# Editing a minibinder against a Devosia DUF6950 protein

This site on the DUF6950 domain-containing protein from Devosia mixes aromatic side chains, exposed backbone and charged groups. The chemical problem for a 67-residue minibinder was to cover greasy surface without leaving polar groups unpaired. All structures and effects on binding were computed, not measured.

Target sequence: MARFEGFIDQQTVGFVWGQTDCALLLADWAIACGHSDPAPHLRGQYDTEDGCRAILAAAGGLPNVVQACAASIGLKPLHEPEFGAVAVIGSATNSARQWGAIWQGHKWLVRWLAKDGRPTWALFAAKPLSLWRV

Starting binder: MSIDEQLKEMISLLDEMAENGKISEKAIRAVEIQIEMYEELFPDDDESENYPLYKKLVSKFEKVLKQ

This is the structural model for those sequences.
């Protein structure tokens, strides 16, 4: 879809915790699709990986955070992926191993901070922990 | 697509580069990232059904890098 490709092209700013990270990617995608910002309360509330993890741990994990954000703008849950759907992938129990993802048609697209410090787009095949229509 | 199918795709990509002798920096980067993601998502316990494919991928990746 042209909107999705345009969104991806605009994500050239890099990876900044609390601004353009793998969790806030989902909020930015919802905005690109015409929704109100589902996560204004998270922006600028952390600026490090440790700060992000503390917020996620306090909330009980990224699925809880995404659920609250999705509910705030009326997104509906899905049972099967569809193009542009947002999800959380990773461990059901370890909040340090959960990522936000967007379905690109075949795999989950994640804004990944590689170990060499370079942000990248990564595609991963995984069963989602939660799944929402955007 | 399943995790197994994705791991096999990456192995096939490495096999193609080894066979052709044509090393794609983009393909190497894609495989590197997949290994990183797998290790973050699954590798605390080596009893997962995907672990043999993961080990095969890593082994072939190291061989391609030595070319």
């Amino acid at each position: 879809m042209a909107r999705f490709e345009g969104f991806i092209d605009q994500q050239t700013v890099g990876f900044v915790w609390g601004q353009t990270d793998c969790a806030l990617l989902l909020a930015d995608w919802a905005i690109a699709c015409g929704h109100s910002d589902p996560a204004p309360h998270l922006r600028g509330q952390y600026d490090t990986e440790d700060g992000c993890r503390a917020i996620l741990a306090a909330a009980g994990g990224l699925p809880n955070v995404v659920q609250a954000c999705a509910a705030s703008i009326g997104l509906k849950p899905l049972h099967e992926p569809e193009f542009g759907a947002v999800a959380v992938i990773g461990s059901a129990t370890n909040s340090a191993r959960q990522w936000g993802a967007i379905w690109q048609g075949h795999k989950w697209l994640v804004r990944w901070l590689a170990k060499d410090g370079r942000p990248t787009w990564a595609l991963f095949a995984a069963k989602p922990l939660s799944l929402w229509r955007v | 697509m399943s995790i197994d199918e994705q791991l096999k795709e990456m192995i096939s990509l490495l096999d193609e580069m080894a066979e052709n002798g044509k090393i794609s920096e983009k393909a190497i980067r894609a495989v590197e990232i997949q290994i990183e993601m797998y290790e973050e998502l699954f590798p605390d316990d080596d009893e997962s059904e995907n672990y043999p494919l993961y080990k095969k991928l890593v082994s072939k990746f190291e061989k391609v890098l030595k070319q």

The binder's second helix initially lay across the target's strands, near W99, W112 and F124, while its N-terminal end reached target K107 and A125. Each variant was built on, and compared with, the best design so far. All edits were in the binder.

## R29D+I33L+E39Y

The R29D+I33L+E39Y variant was predicted to be a far weaker binder than the start. Binder R29 and E39 had formed salt bridges with target D116 and K115, while I33 rested on target W112 and T120. Disrupting both charge pairs plausibly hurt, but the variant could not be placed reliably.

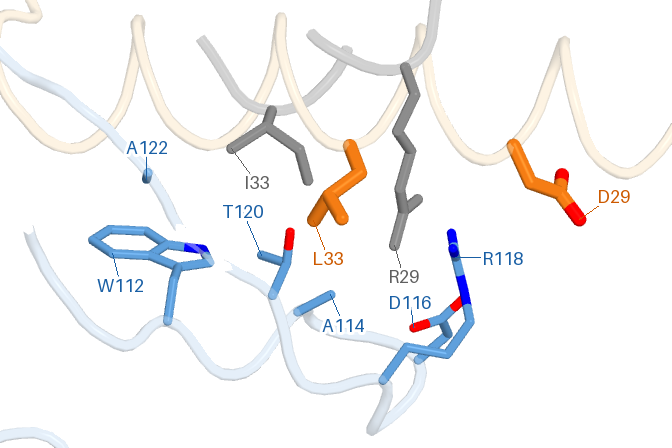
I33L and R29D near target W112, D116 and T120, with old side chains gray, new ones orange and target residues blue. Throughout, dashed lines are the polar contacts of just the one model drawn; the text counts only contacts that most of the models share.

## S2I+Q6E+L41F

Per the model, S2I+Q6E+L41F probably lowered affinity. Binder S2 had been peripheral, Q6 had hydrogen-bonded to the backbone of target L123 and A125, and L41 had touched target G90, W99 and F124. Glutamate lacks glutamine's donor group and phenylalanine needs more room, though the uncertain pose left both explanations open.

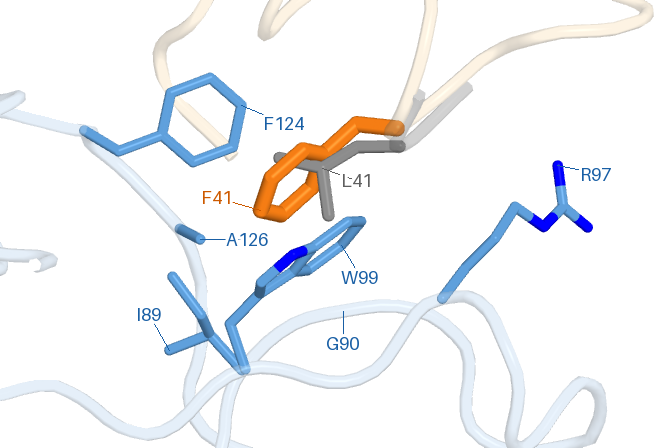
L41F near target G90, W99 and F124.

## R29E+Y38F+E40D

With R29E+Y38F+E40D, the binder was expected to hold the target much less firmly. The edits put an acid where the binder had paired with target D116, removed a hydroxyl near target F124, and shortened a side chain lying on target W99 and W112. Charge repulsion was one possible cause, but no dependable pose emerged.

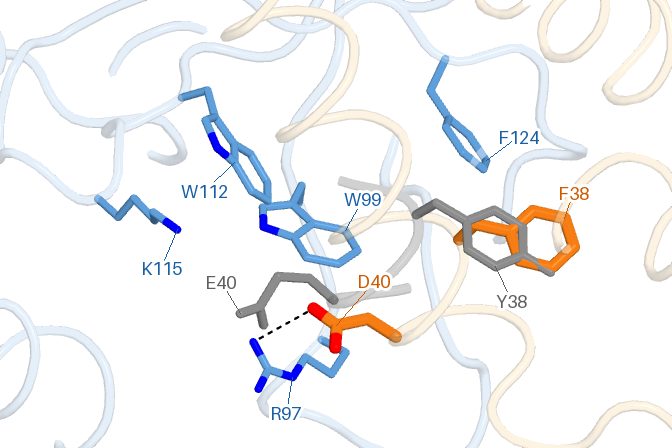
E40D and Y38F near target R97, W99, W112 and F124.

## Q6N+M37Y

Bearing Q6N+M37Y, the binder was predicted to bind more strongly, and both edits were kept. In helix 2, tyrosine retained methionine's contacts with target W112 and F124 and exchanged V110 and A122 for I89 and W99. Its ring probably suited this aromatic cluster. In helix 1, N6 traded glutamine's bonds to the target backbone for one to target K107, so it may share the credit.

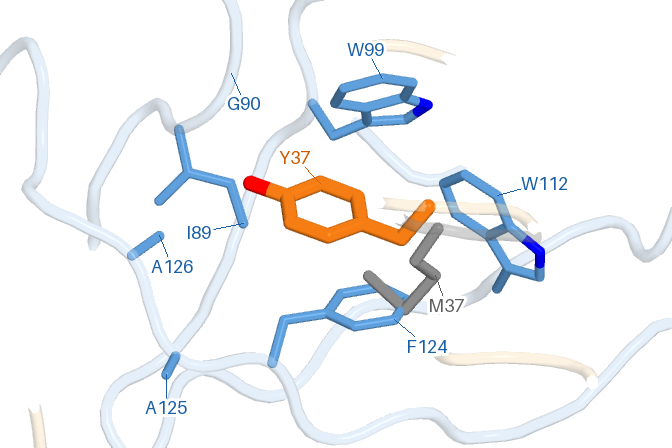
M37Y among target I89, W99, W112 and F124.

## R29H+E32R+E40L

The R29H+E32R+E40L variant was a stronger binder in the model and was carried forward. Binder L40 gave up glutamate's salt bridge to target R97 but packed against R97, W99 and W112, suggesting that covering the tryptophans was worth more than the charge. Binder H29 replaced the salt bridge to target D116 with a hydrogen bond to T120 and contact with R118. Position 32 stayed off the interface.

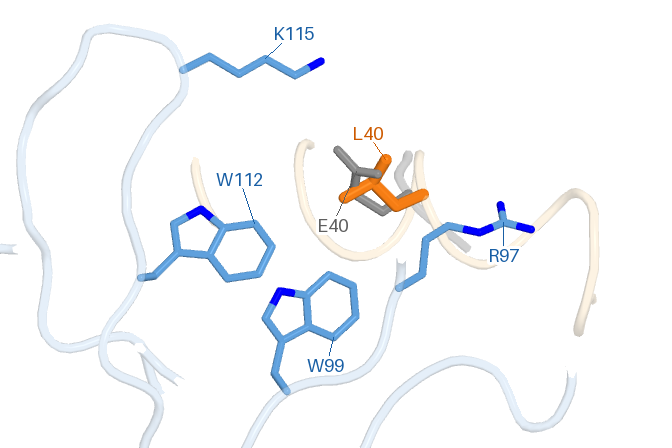
E40L beside target R97, W99 and W112.

## I3V+E9R+Y38Q

I3V+E9R+Y38Q probably cut affinity sharply, according to the model. Binder R9 lost glutamate's salt bridge to target K107, as expected for like charges, and Q38 lost tyrosine's hydrogen bond to the target A125 backbone. Position 3 only grazed the target before and after, making the lost polar contacts the likelier cause.

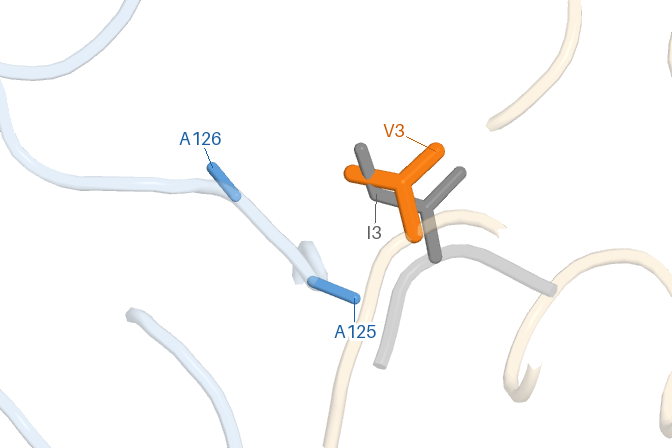
I3V near target A125 and A126.

## I23R+Q34N+V64F

With I23R+Q34N+V64F, the modelled binder held the target more firmly, and this became the best design so far. Binder N34 preserved glutamine's hydrogen bond to the target L123 backbone and its contact with F124. Loop position 23 and position 64 in helix 3 made no lasting target contact, so the contacts did not explain the gain.

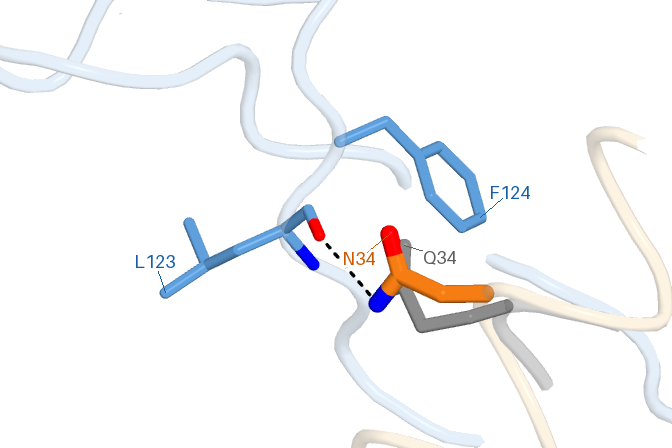
Q34N beside target L123 and F124.

## I3M+E36Y+L41W

Bearing I3M+E36Y+L41W, the binder was predicted to bind far less strongly. Binder I3 had touched target A126, E36 had hydrogen-bonded to target W112 and the K115 backbone, and L41 had sat against target G90, S91 and W99. Two bulky rings may have crowded the interface, though the pose was too uncertain to tell.

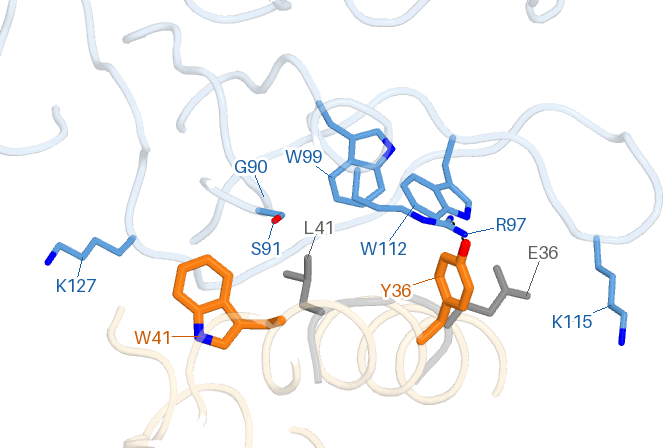
E36Y and L41W near target G90, W99, W112 and K115.

## M1W+E36Y+L40D

The M1W+E36Y+L40D variant was computed to be a much weaker binder. Binder Y36 found target R97, W99 and W112 but abandoned glutamate's hydrogen bonds to W112 and K115. Binder D40 paired with target R97 while losing leucine's contact with both tryptophans, and W1 lost a backbone bond to target H106. The new contacts apparently could not repay these losses.

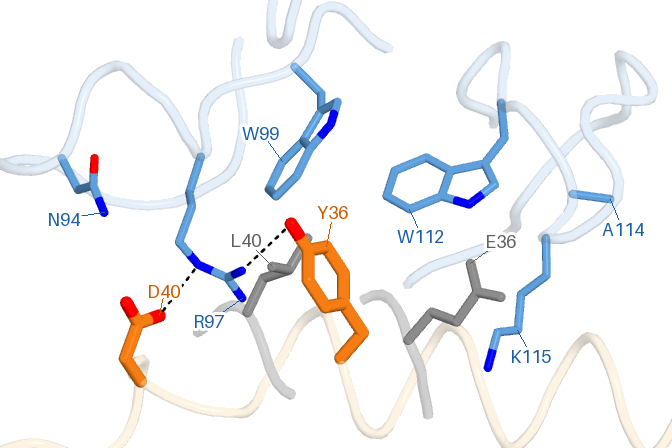
E36Y and L40D near target R97, W99, W112 and K115.

## E9Y+L41G

Per the model, E9Y+L41G probably lowered affinity greatly. Binder Y9 merely brushed target K107, with no salt bridge, and G41 lost leucine's packing against target G90, S91 and W99. Glycine also tends to destabilize helices, so either edit could have been costly.

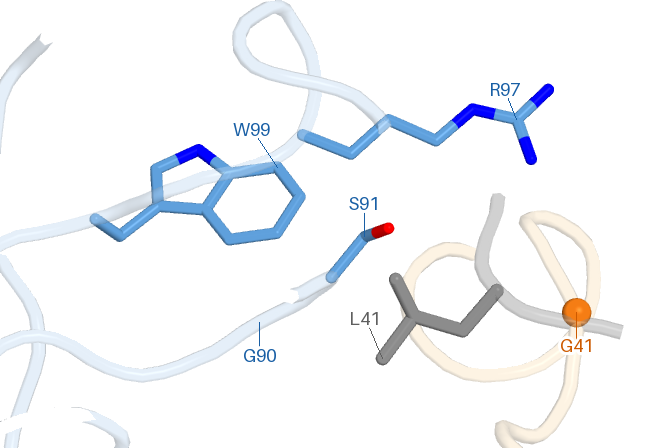
L41G near target G90, S91, R97 and W99.

## A30Y+Y37I+D45E

With A30Y+Y37I+D45E, the binder was expected to hold the target less firmly. Binder I37 kept target W112 and F124 but lost tyrosine's reach to I89, W99 and A126. Binder Y30 gained contacts with target K107 and L123, while loop position 45 stayed clear of the target. The missing ring at 37 seemed the likeliest cause.

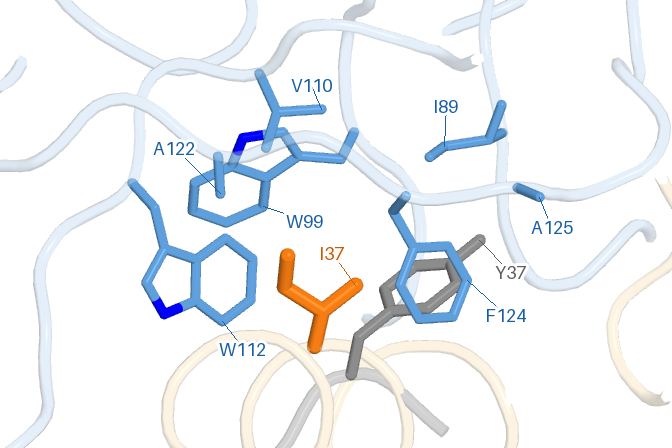
Y37I among target I89, W99, W112 and F124.

## I3V+N34M

Bearing I3V+N34M, the binder was predicted to bind much less strongly. Binder I3 had rested on target A126, and methionine could not be expected to replace the amide of N34 in bonding to the target L123 backbone. Without a trustworthy pose, the loss could not be assigned to either edit.

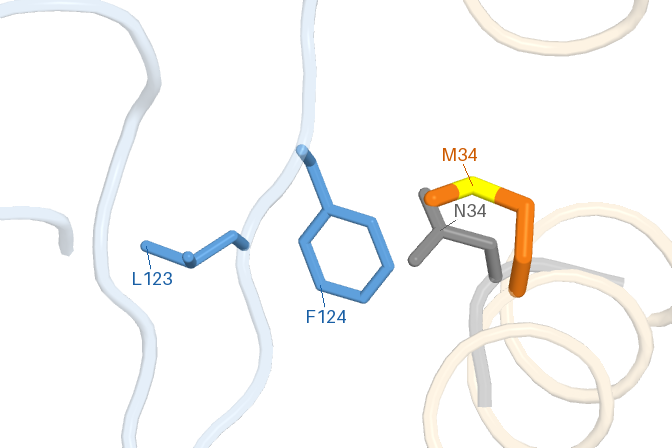
N34M beside target L123 and F124.

## I33V+P43E

The I33V+P43E variant was a stronger binder in the prediction, and both edits were retained. Binder E43 formed a salt bridge with target R97, where proline had made no steady contact. Binder V33 kept target W112 but released T120 and F124. The charge pair, now alongside the nonpolar L40, plausibly helped, although neither edit was tested alone.

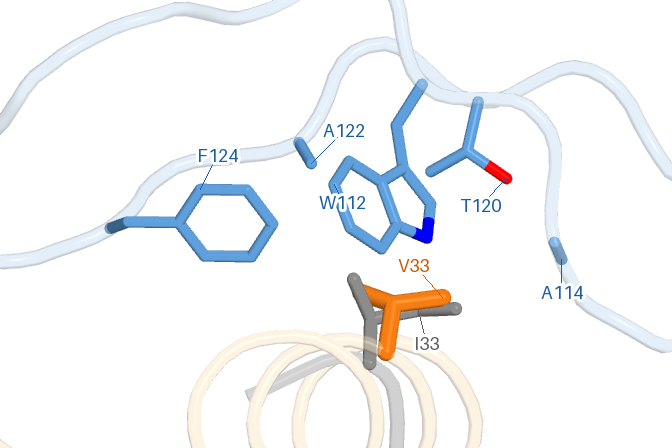
I33V near target W112, T120 and F124.

## I3L+V33A+L41M

I3L+V33A+L41M probably reduced affinity, going by the model. Binder L3 lost its packing on target A126, and M41 lost target W99. Binder A33 still touched target W112 and added F124, but nearby H29 left target T120 and L40 left W112. Several small losses may have added up.

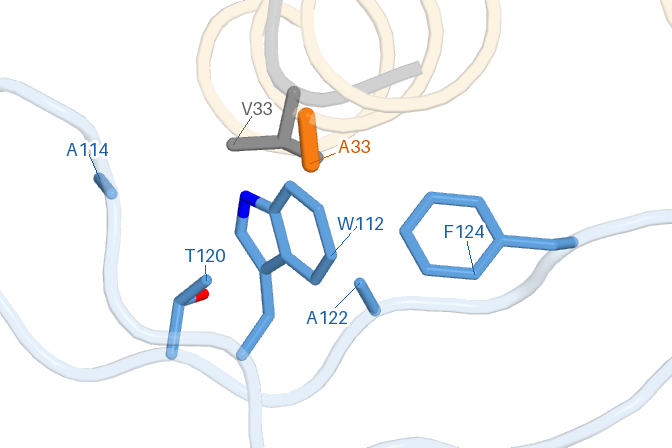
V33A near target W112, T120 and F124.

## A27K+D45E

With A27K+D45E, the modelled binder held the target about as firmly, and the edits were not adopted. Neither position, in helix 2 or the following loop, engaged the target steadily before or after.

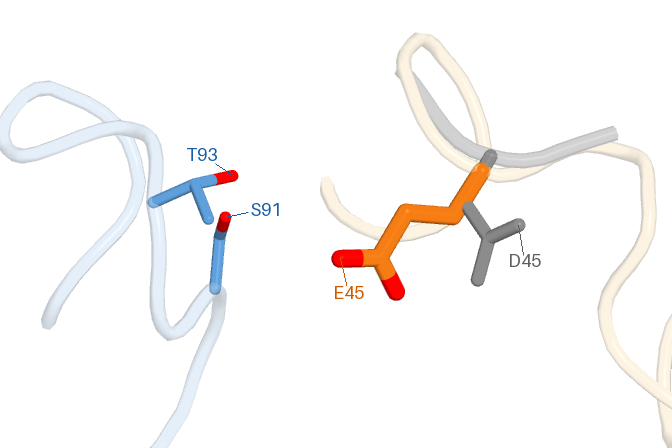
D45E near target S91 and T93.

## F42S+P52K

Bearing F42S+P52K, the binder was predicted to bind with roughly unchanged strength, so the best design so far stood. Binder F42 had touched target F124 at the start, but by now neither it nor position 52 in helix 3 made steady contact. A hydrogen bond from binder D44 to target N94 disappeared at little apparent cost.

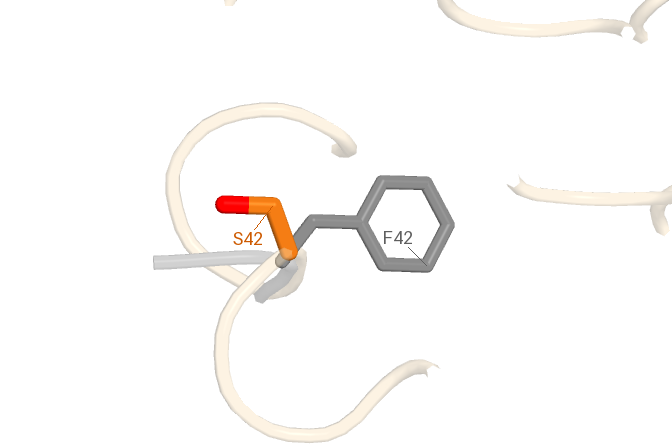
F42S, with no target residue close enough to draw.

## L13I+D45E

The L13I+D45E variant was computed to be about equally effective and was set aside. Both conservative edits, in helix 1 and a loop, lay off the interface, which probably explained their lack of effect.

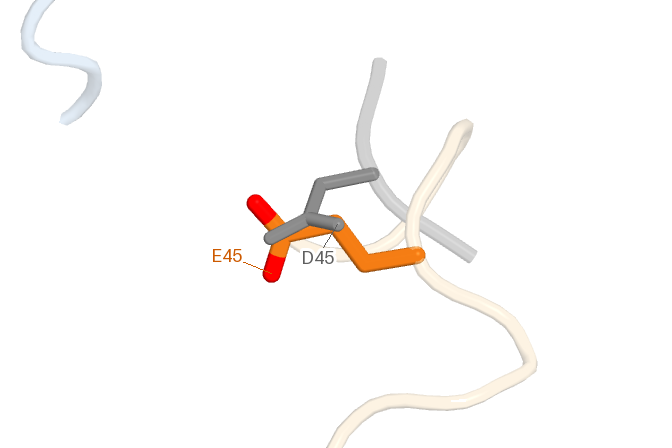
D45E, with no target residue near enough to show.

## N6H+Y37V+K66A

Per the model, N6H+Y37V+K66A probably lowered affinity steeply. Binder V37 lost target I89 and W99, much as isoleucine had. Binder H6 touched target K107 and F124 but lacked asparagine's hydrogen bond, while position 66 remained uninvolved. The result again suggested that a short branched side chain could not span the aromatic cluster.

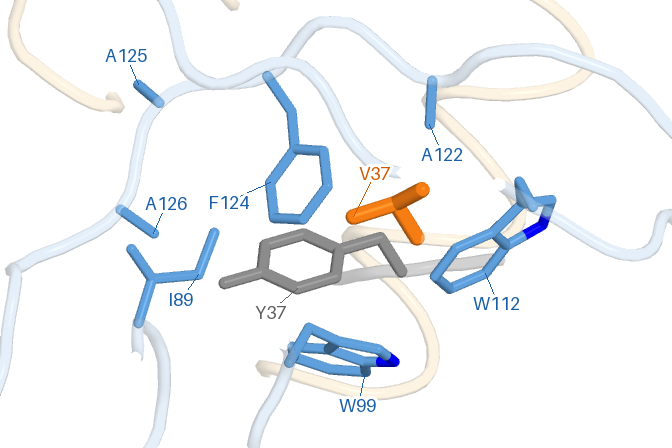
Y37V among target I89, W99, W112 and F124.

## What the predictions favored

The best design overall carried Q6N+I23R+R29H+E32R+I33V+Q34N+M37Y+E40L+P43E+V64F. It had a confidently modelled interface and was predicted to bind far better than the start.

Final binder: MSIDENLKEMISLLDEMAENGKRSEKAIHAVRVNIEYYELLFEDDDESENYPLYKKLVSKFEKFLKQ

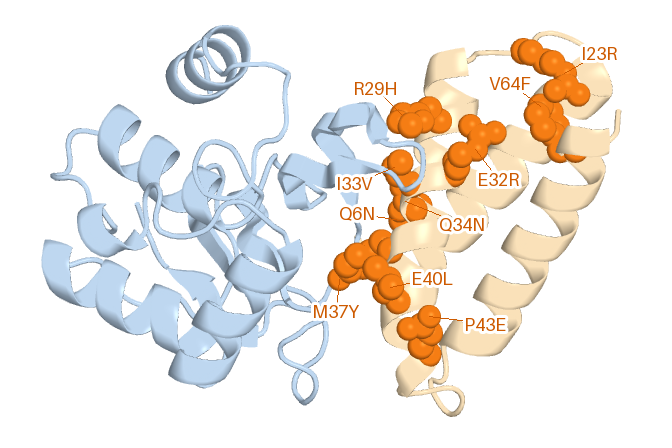
The final complex, with the target pale blue, the binder pale orange and side chains differing from the start as orange spheres.

Because edits always came in groups, single-position preferences remained inferences. The predictions favored a hydrophobic core on binder helix 2: tyrosine at 37 spanning target I89, W99, W112 and F124, leucines at 40 and 41 against W99, and valine at 33 on W112.

Around that core, they favored hydrogen bonds from binder N6, H29 and E36 to target K107, T120 and W112, respectively, and from binder N34 and Y38 to the target backbone at L123 and A125. Binder glutamates at 9, 39 and 43 complemented target K107, K115 and R97.

Changes to avoid, judging by the variants predicted to be weaker, were acids at 29, aspartate at 40, short branched residues at 37, methionine at 34, and replacement of binder I3, E9, E36, Y38 or L41.